The target was the bacterial molecular chaperone Skp.

Target sequence: MRGFMIPLMALLVSACASSGPRVGVIQVKVVMDESPWALGQVEALKKEISSREKILDEKCVEPLKKVEARLQELLDRPDADEEKSSVIMTKRQMYDGCVVMRSQMQDEISRIRDKFISDLMTKISDGAGIVAKRRKLDLVLLHQQQGPVVWSGPRVDITGEVKKLMDTEP

Starting nanobody, numbered sequentially along the chain: QVQLVQSGGGLVQAGGSLRLSCAASVRSSVVIRMGWYRQAPGKQRELVADILSFGTTNYADSGKGRFTISRDNAKNTVYLQMNRLKPEDTAVYYCHADSFSLTNTDAWGQGTQVTVSS

Backbone model:
């Protein structure tokens, strides 16, 4: 019985013709560095931080320095115990209020950052979905520092297409 | 960003004294709280003492009465005077600073070994 066994090399060629999963990779750093939308969001976040730092300087740091300077003047006056106690109380109350204010500002900044990250992931996901349908991809991965993707080649890199889609929506 | 430069430390006999020093950079932020933490082998890092820029001090019970924290606001430098040292004070001592900002709140020194021999 002369059955043609397919040569091992012909079987390997047939296995290669049966493609495995098609994968796309998005370079998150490139999106963050080059997308006008992402750059605008980062700049907006920086302004929110800077404006709050200025408020802390004006409402907390500078007033606390003035109260400390007053206390130091009173330390050179051994008969000013009641005023020293009053200034110490003022310092403590002001400091406590400033700690609360900083904590509230940190929470506000955290919410703004979390919304930016959420909006970024939504935009990347939406763009990735469009590219995946056009390219018939089975999976799209994010490449970012400390992530599971150690390396990817240019054939799987869909960053430019996704970035272009992100840049065409306000 | 606050940068911290530590000095002092070393080996001393029980009952002896050491003075630790730590200077903070003042160019980028205001440093409100500075202090010292220590970590013995196999233990968690613990507060030793801290001091606010306006003079309020706080001491852990383990060093209360033996340790004195002080601060030179002009130099943004904090000092820890440790007297009547015990072998239990043996640890790596870390300077700490709180810049009182929204994003870069904590800075740590490299650490310095303090060893108290019996």
């Amino acid at each position: 019985m002369r059955g043609f066994m397919i040569p091992l090399m012909a079987l390997l060629v047939s296995a290669c013709a049966s493609s495995g999963p098609r994968v796309g990779v998005i370079q998150v750093k490139v999106v963050m560095d080059e997308s006008p939308w992402a750059l605008g969001q980062v700049e907006a976040l920086k302004k929110e931080i800077s404006s709050r730092e200025k408020i802390l300087d004006e409402k907390c740091v500078e007033p606390l320095k003035k109260v400390e300077a007053r206390l130091q003047e009173l330390l050179d006056r051994p008969d000013a115990d009641e005023e020293k106690s009053s200034v110490i109380m003022t310092k403590r109350q002001m400091y406590d209020g400033c700690v609360v204010m900083r904590s509230q500002m940190q929470d506000e900044i955290s919410r703004i950052r979390d919304k930016f990250i959420s909006d970024l992931m939504t935009k990347i996901s939406d763009g990735a979905g469009i590219v995946a349908k056009r390219r018939k991809l089975d999976l799209v991965l994010l490449h970012q520092q400390q992530g599971p993707v150690v390396w990817s080649g240019p054939r799987v890199d869909i960053t430019g297409e996704v970035k272009k889609l992100m840049d065409t929506e306000p | 960003q606050v940068q911290l430069v530590q000095s002092g430390g070393g080996l001393v006999q029980a009952g002896g004294s050491l003075r630790l020093s730590c200077a903070a950079s003042v160019r980028s932020s205001v440093v409100i709280r500075m202090g010292w933490y220590r970590q013995a082998p196999g233990k968690q890092r613990e507060l030793v003492a801290d001091i606010l820029s306006f003079g309020t001090t706080n001491y852990a019970d383990s060093g209360k009465g033996r340790f004195t924290i002080s601060r030179d606001n002009a130099k943004n430098t904090v000092y820890l005077q440790m007297n009547r040292l015990k072998p239990e004070d043996t640890a790596v001592y870390y300077c700490h600073a709180d810049s009182f900002s929204l994003t870069n709140t904590d800075a740590w020194g490299q650490g310095t070994q303090v060893t108290v021999s019996s």

All structures and binding outcomes described here were computed, and none was measured.

The first round made the substitution Phe100→Leu in CDR3, and the design ranked far better. The starting nanobody had no reliable placement on Skp, whereas Leu100 settled against the target's Val61, Cys98 and Arg102. A branched aliphatic side chain apparently suited this helical surface better than a rigid ring. The variant became the incumbent.

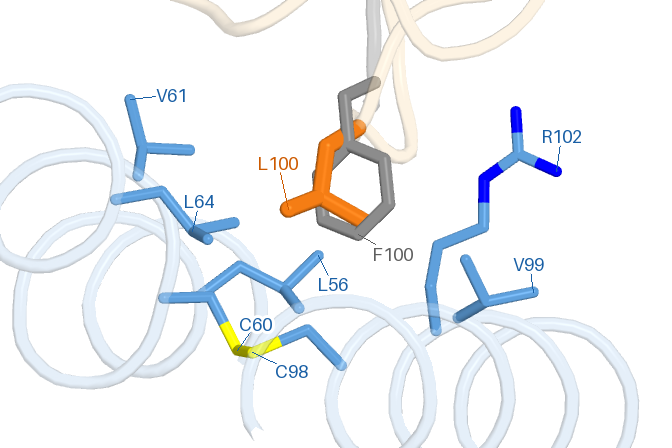
Phe100→Leu, with the old side chain gray, the new one orange and Skp residues, including Val61, Cys98 and Arg102, blue. The close-ups each come from a single predicted structure, whose polar contacts are dashed; the text goes by what most predictions agree on, which may be fewer bonds.

With Ile32→Val + Ser101→Phe, computed binding went down sharply. Ile32 in CDR1 had rested on Skp's Tyr95 and Val99, with a backbone hydrogen bond to the tyrosine, while Ser101 had hydrogen-bonded to Skp's Glu53. The variant could not be placed with confidence, and neither substitution could be blamed alone.

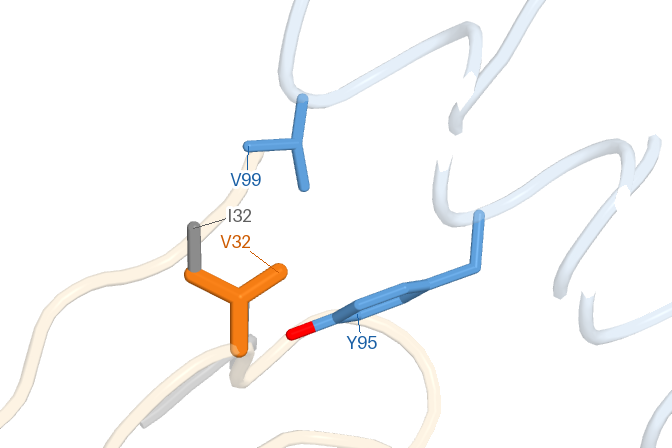
Ile32→Val near Skp's Tyr95 and Val99, with the variant laid onto the earlier pose.

Round three tried Val30→Leu in CDR1, which ranked far worse. Valine had nestled against the target's Val61 and Leu64, and with leucine no dependable complex emerged. Both side chains are hydrophobic, so size or shape was the likely difficulty.

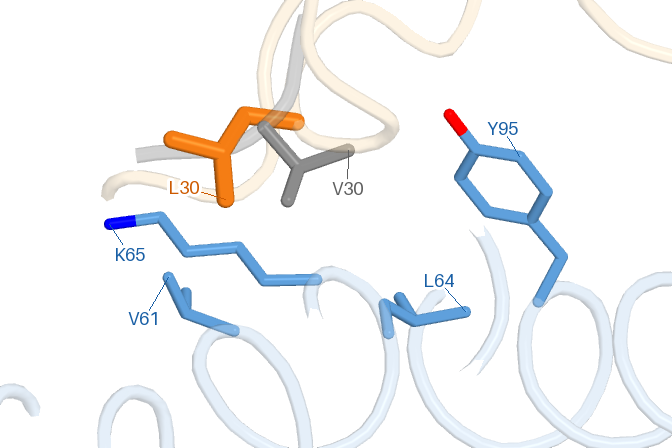
Val30→Leu beside Skp's Val61, Leu64 and Lys65.

Val30→Tyr + Ser53→Met + Asp98→Phe also ranked far worse, leaving no trustworthy pose. It put a large ring where Val30 had met Skp's Val61 and Leu64, and removed the salt bridge from Asp98 to Skp's Arg102. Either could have been costly. Ser53 had only grazed the target's Tyr95, though a contribution from methionine could not be excluded.

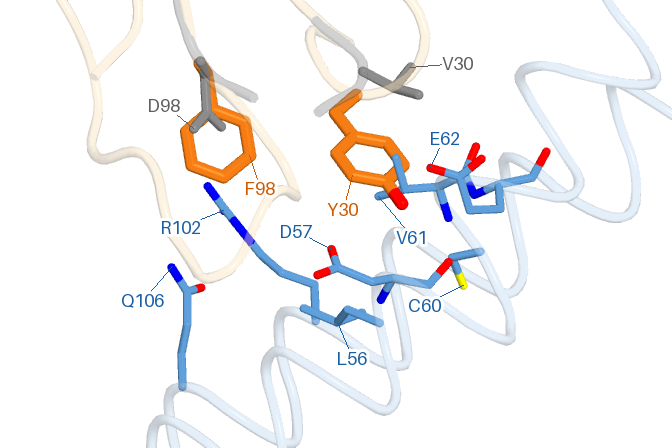
Val30→Tyr + Asp98→Phe superimposed on the earlier pose, near Skp's Val61 and Arg102.

In round five, Ile32→Leu left computed binding about level, and the incumbent stayed. Leucine still lay against Skp's Tyr95 but gave up the backbone bond to it and the contact with Skp's Val99. Changes elsewhere may have balanced out: Ser53 gained a backbone hydrogen bond to the target's Lys91, for instance, while Arg27 lost one to its Lys65.

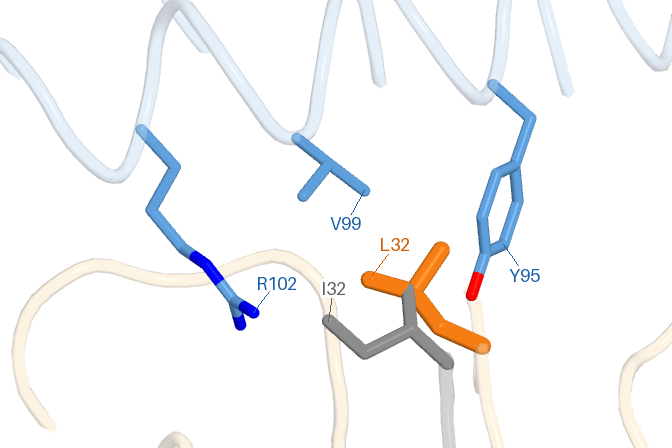
Ile32→Leu beside Skp's Tyr95, Val99 and Arg102.

Leu52→Lys + Leu100→Phe sent computed binding far down. Leu52 in CDR2 had only brushed Skp's Tyr95, but Leu100 had been seated on its Val61, Cys98 and Arg102. Like the starting design, which also carried Phe100, the variant had no reliable placement. That pointed to the phenylalanine without clearing the lysine.

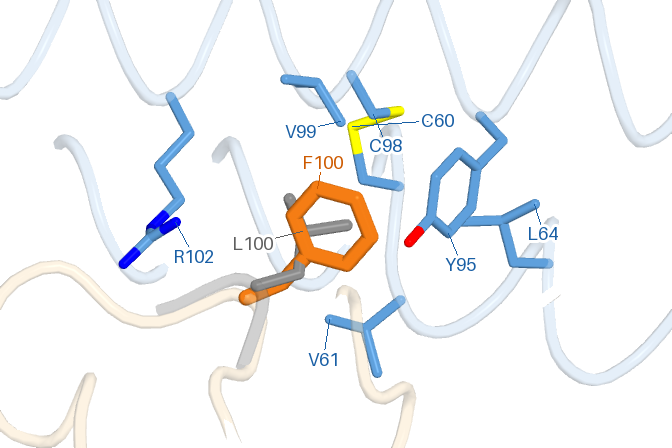
Leu100→Phe among Skp's Val61, Cys98 and Arg102.

Round seven combined Ser29→Thr + Ser101→Arg + Thr105→Ser and ranked better, becoming the incumbent. Arg101 replaced serine's hydrogen bond to Skp's Glu53 with a salt bridge, while binder positions 29 and 105 stayed peripheral. Leu102 gained a backbone hydrogen bond to the target's Gln106, and Arg27 lost its bond to the target's Lys65. The charge pair was a plausible source of the gain, but it was not tested alone.

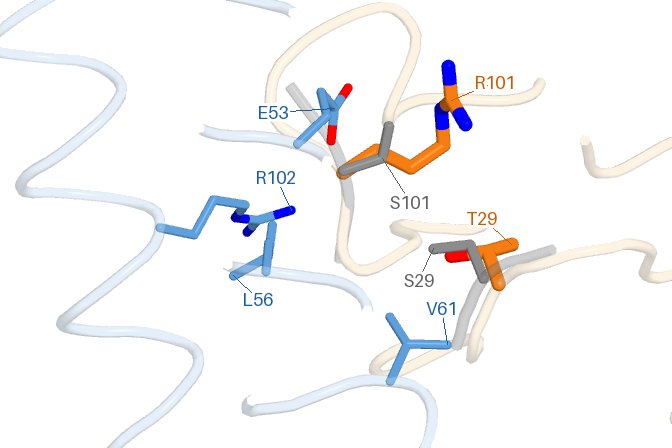
Ser101→Arg + Ser29→Thr with Skp's Glu53, Leu56, Val61 and Arg102.

Leu100→Gln ranked far worse. Leucine's packing against Skp's Val61, Cys98 and Arg102 gave way to an uncertain pose. Glutamine is similar in size, which suggested that this largely nonpolar patch tolerated a polar amide poorly.

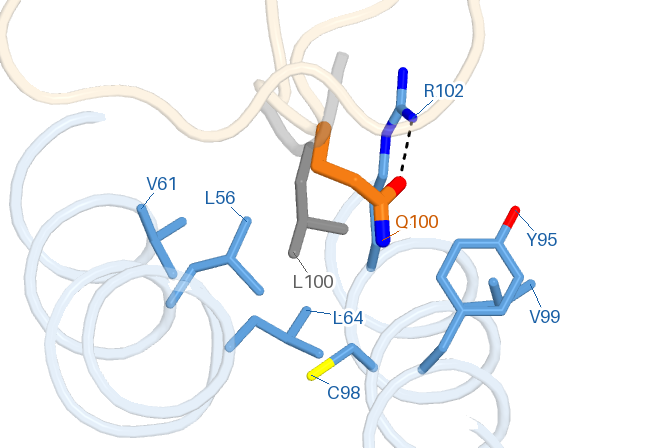
Leu100→Gln facing Skp's Val61, Cys98 and Arg102.

The ninth round, Thr103→Ala, made no appreciable difference and was not carried forward. Threonine had leaned on Skp's Ile49, whereas alanine formed a backbone hydrogen bond to its Glu53. Leu102 also lost its backbone bond to the target's Gln106, so neither that bond nor the threonine seemed indispensable.

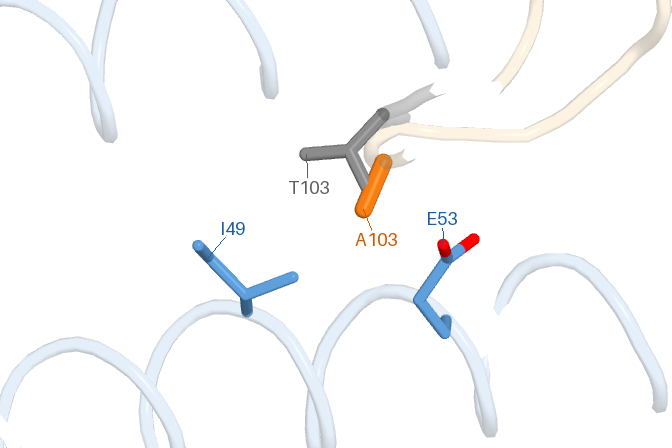
Thr103→Ala near Skp's Ile49 and Glu53.

Ser99→Glu + Leu102→Val likewise ranked about even with the incumbent and was set aside. Binder position 99 kept its backbone hydrogen bond to Skp's Arg102. The shorter Val102 no longer reached the target's Leu56 or Arg102, but retained its Arg52, Glu53 and Met105 and pressed against its Gln106. The backbone bonds from Val102 also survived, which may explain the tolerance.

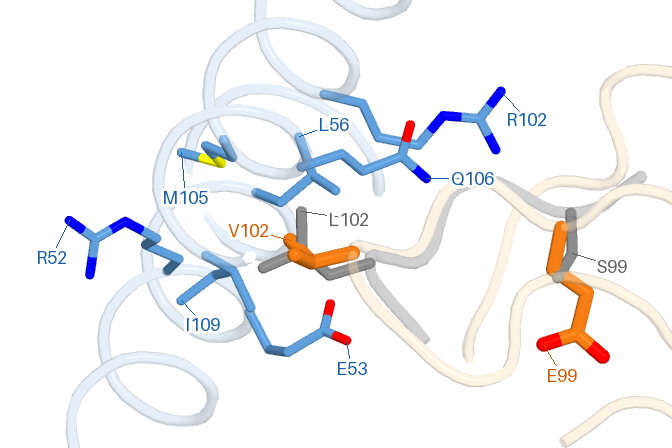
Leu102→Val + Ser99→Glu with Skp's Arg52, Glu53, Arg102, Met105 and Gln106.

Computed binding went down in round eleven, with Thr29→Ser + Arg101→Ser. The salt bridge to Skp's Glu53 disappeared, along with the backbone bond from Leu102 to Skp's Gln106, while binder residue 29 remained marginal. This partial reversal of round seven implied that Ser105 alone did not explain the earlier gain. The contacts favored Arg101 over Thr29 as the reason.

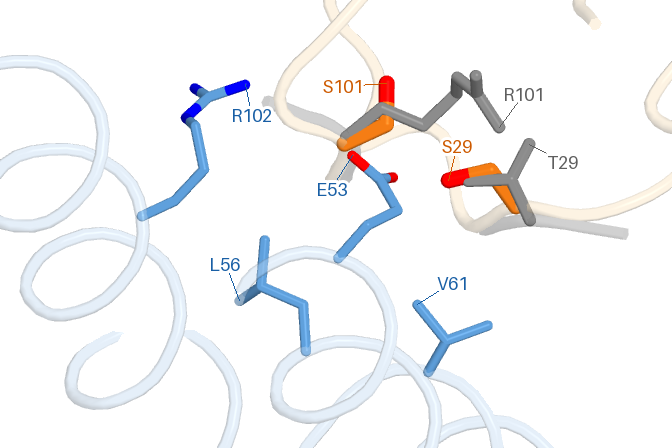
Arg101→Ser + Thr29→Ser near Skp's Glu53, Leu56, Val61 and Arg102.

Next came Leu100→Arg, which ranked far worse. The fit against Skp's Val61, Cys98 and Arg102 was lost, with no credible pose in its place. A long cationic side chain was probably ill suited to a greasy site bordered by another arginine.

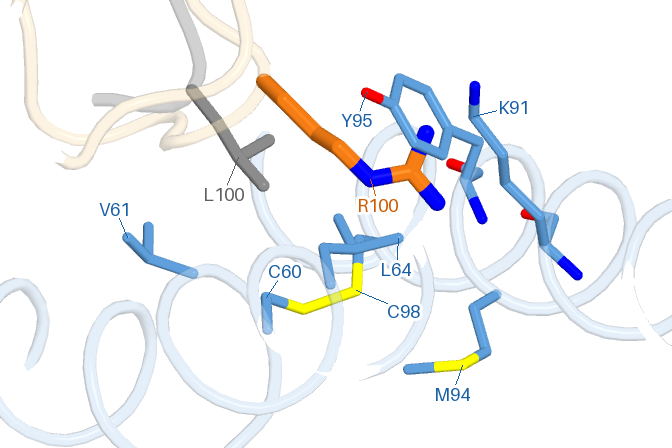
Leu100→Arg overlaid on the earlier pose, near Skp's Val61, Leu64 and Cys98.

With Ile32→Leu + Ser99→Val in round thirteen, computed binding went up, and both substitutions were kept. Their own contacts did not explain the rise: residue 32 still lay on Skp's Tyr95, and residue 99 still bonded through its backbone to Skp's Arg102. Elsewhere, Val30 gained packing against the target's Lys65, and Arg101 against its Glu53. Leu32 alone had been neutral in an earlier background, hinting at a role for the new valine or for the combination.

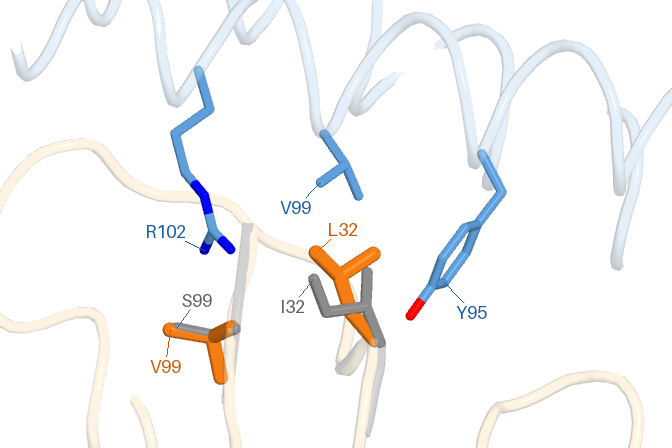
Ile32→Leu + Ser99→Val beside Skp's Tyr95, Val99 and Arg102.

Phe54→Val + Thr56→Asp, both in CDR2, ranked better and became the incumbent. Val54 preserved the ring's contacts with Skp's Arg92 and Tyr95 and added its Lys91. Where threonine had scarcely reached Arg92, Asp56 formed a salt bridge, a natural match for this basic stretch of helix. The target's Tyr95 also gained packing from Leu52 and a backbone hydrogen bond from Leu32. The share of each substitution remained unresolved.

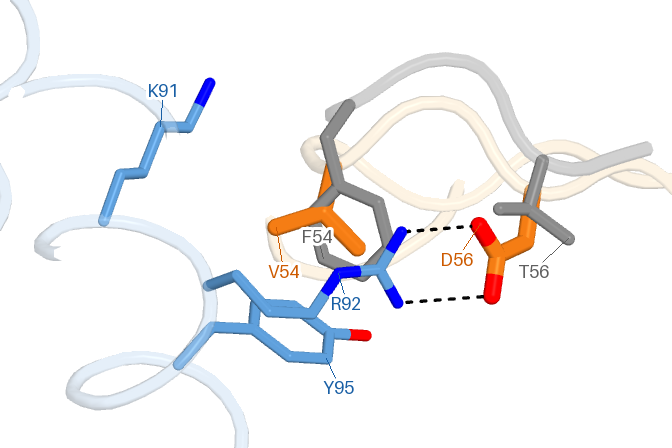
Phe54→Val + Thr56→Asp with Skp's Lys91, Arg92 and Tyr95.

Round fifteen, Val30→Ile + Leu32→Ile + Arg101→Ser, ranked worse. Both isoleucines kept their predecessors' contacts, and Ser101 only skimmed Skp's Glu53, as Arg101 itself did by this stage. Leu100 gained contact with the target's Cys98, but framework Ala74 left its Gln72 and Leu102 lost the backbone bond to its Gln106. The decline echoed the earlier removal of Arg101, although the contacts gave no clear cause.

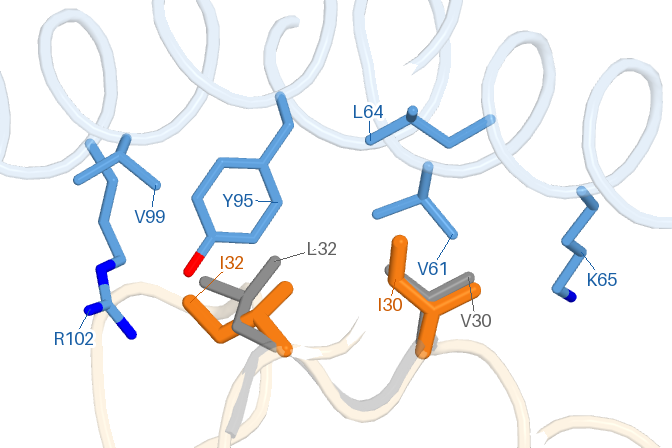
Leu32→Ile + Val30→Ile near Skp's Leu64, Lys65 and Tyr95.

Under Ser28→Asp + Arg101→Lys + Leu102→Phe, computed binding went down. Binder residue 28 stayed at the fringe, and Lys101 made a backbone hydrogen bond to Skp's Arg102. Phe102 spread onto the target's Ile49 and Ile109 but lost its Leu56 and the backbone bond to its Glu53, while the binder's Thr103 came away from Ile49. The ring may have disturbed the loop's fit, though the other substitutions could also have mattered.

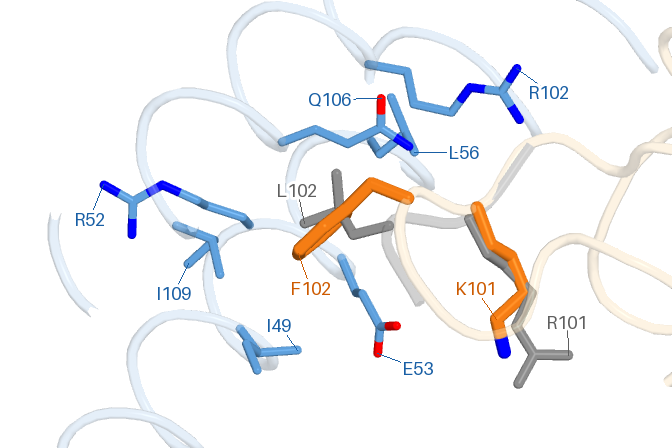
Leu102→Phe + Arg101→Lys among Skp's Ile49, Glu53, Arg102 and Ile109.

The best design was therefore that of round fourteen, which ranked far better than the start and had a confidently predicted interface. It carried Ser29→Thr + Ile32→Leu + Phe54→Val + Thr56→Asp + Ser99→Val + Phe100→Leu + Ser101→Arg + Thr105→Ser.

Final sequence: QVQLVQSGGGLVQAGGSLRLSCAASVRSTVVLRMGWYRQAPGKQRELVADILSVGDTNYADSGKGRFTISRDNAKNTVYLQMNRLKPEDTAVYYCHADVLRLTNSDAWGQGTQVTVSS

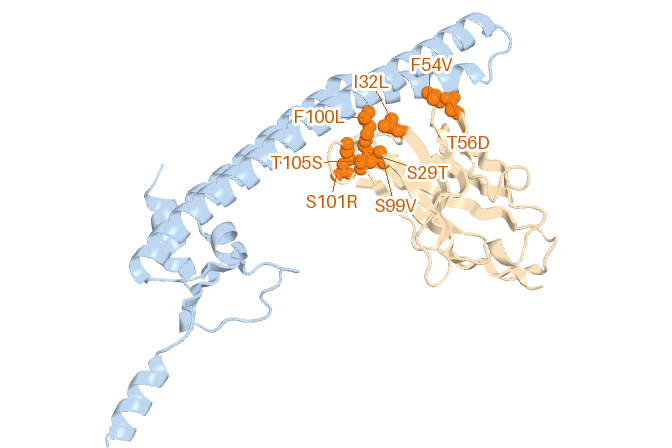
The whole final complex, with Skp pale blue, the nanobody pale orange and side chains that differ from the start as orange spheres.

Above all, the predictions favored leucine at binder position 100, finally seated against Skp's Cys60, Val61 and Arg102. Around it in CDR3, the preferred design paired Asp98 with the target's Arg102 and kept Arg101 near its Glu53. A moderate aliphatic residue at binder position 102, leucine or valine, combined packing with backbone bonds to Skp's Glu53 and Gln106. In CDR1, the predictions favored a compact Val30 against the target's Leu64 and Lys65, and leucine or isoleucine at 32 against its Tyr95. In CDR2, they favored Val54 together with an acidic Asp56, facing Skp's Lys91 and Arg92.

The clearest things to avoid were phenylalanine, glutamine or arginine at binder position 100 and leucine at 30. Replacing Asp98 or Arg101, or placing a ring at 30 or 102, also accompanied lower computed binding, though only in combination with other substitutions.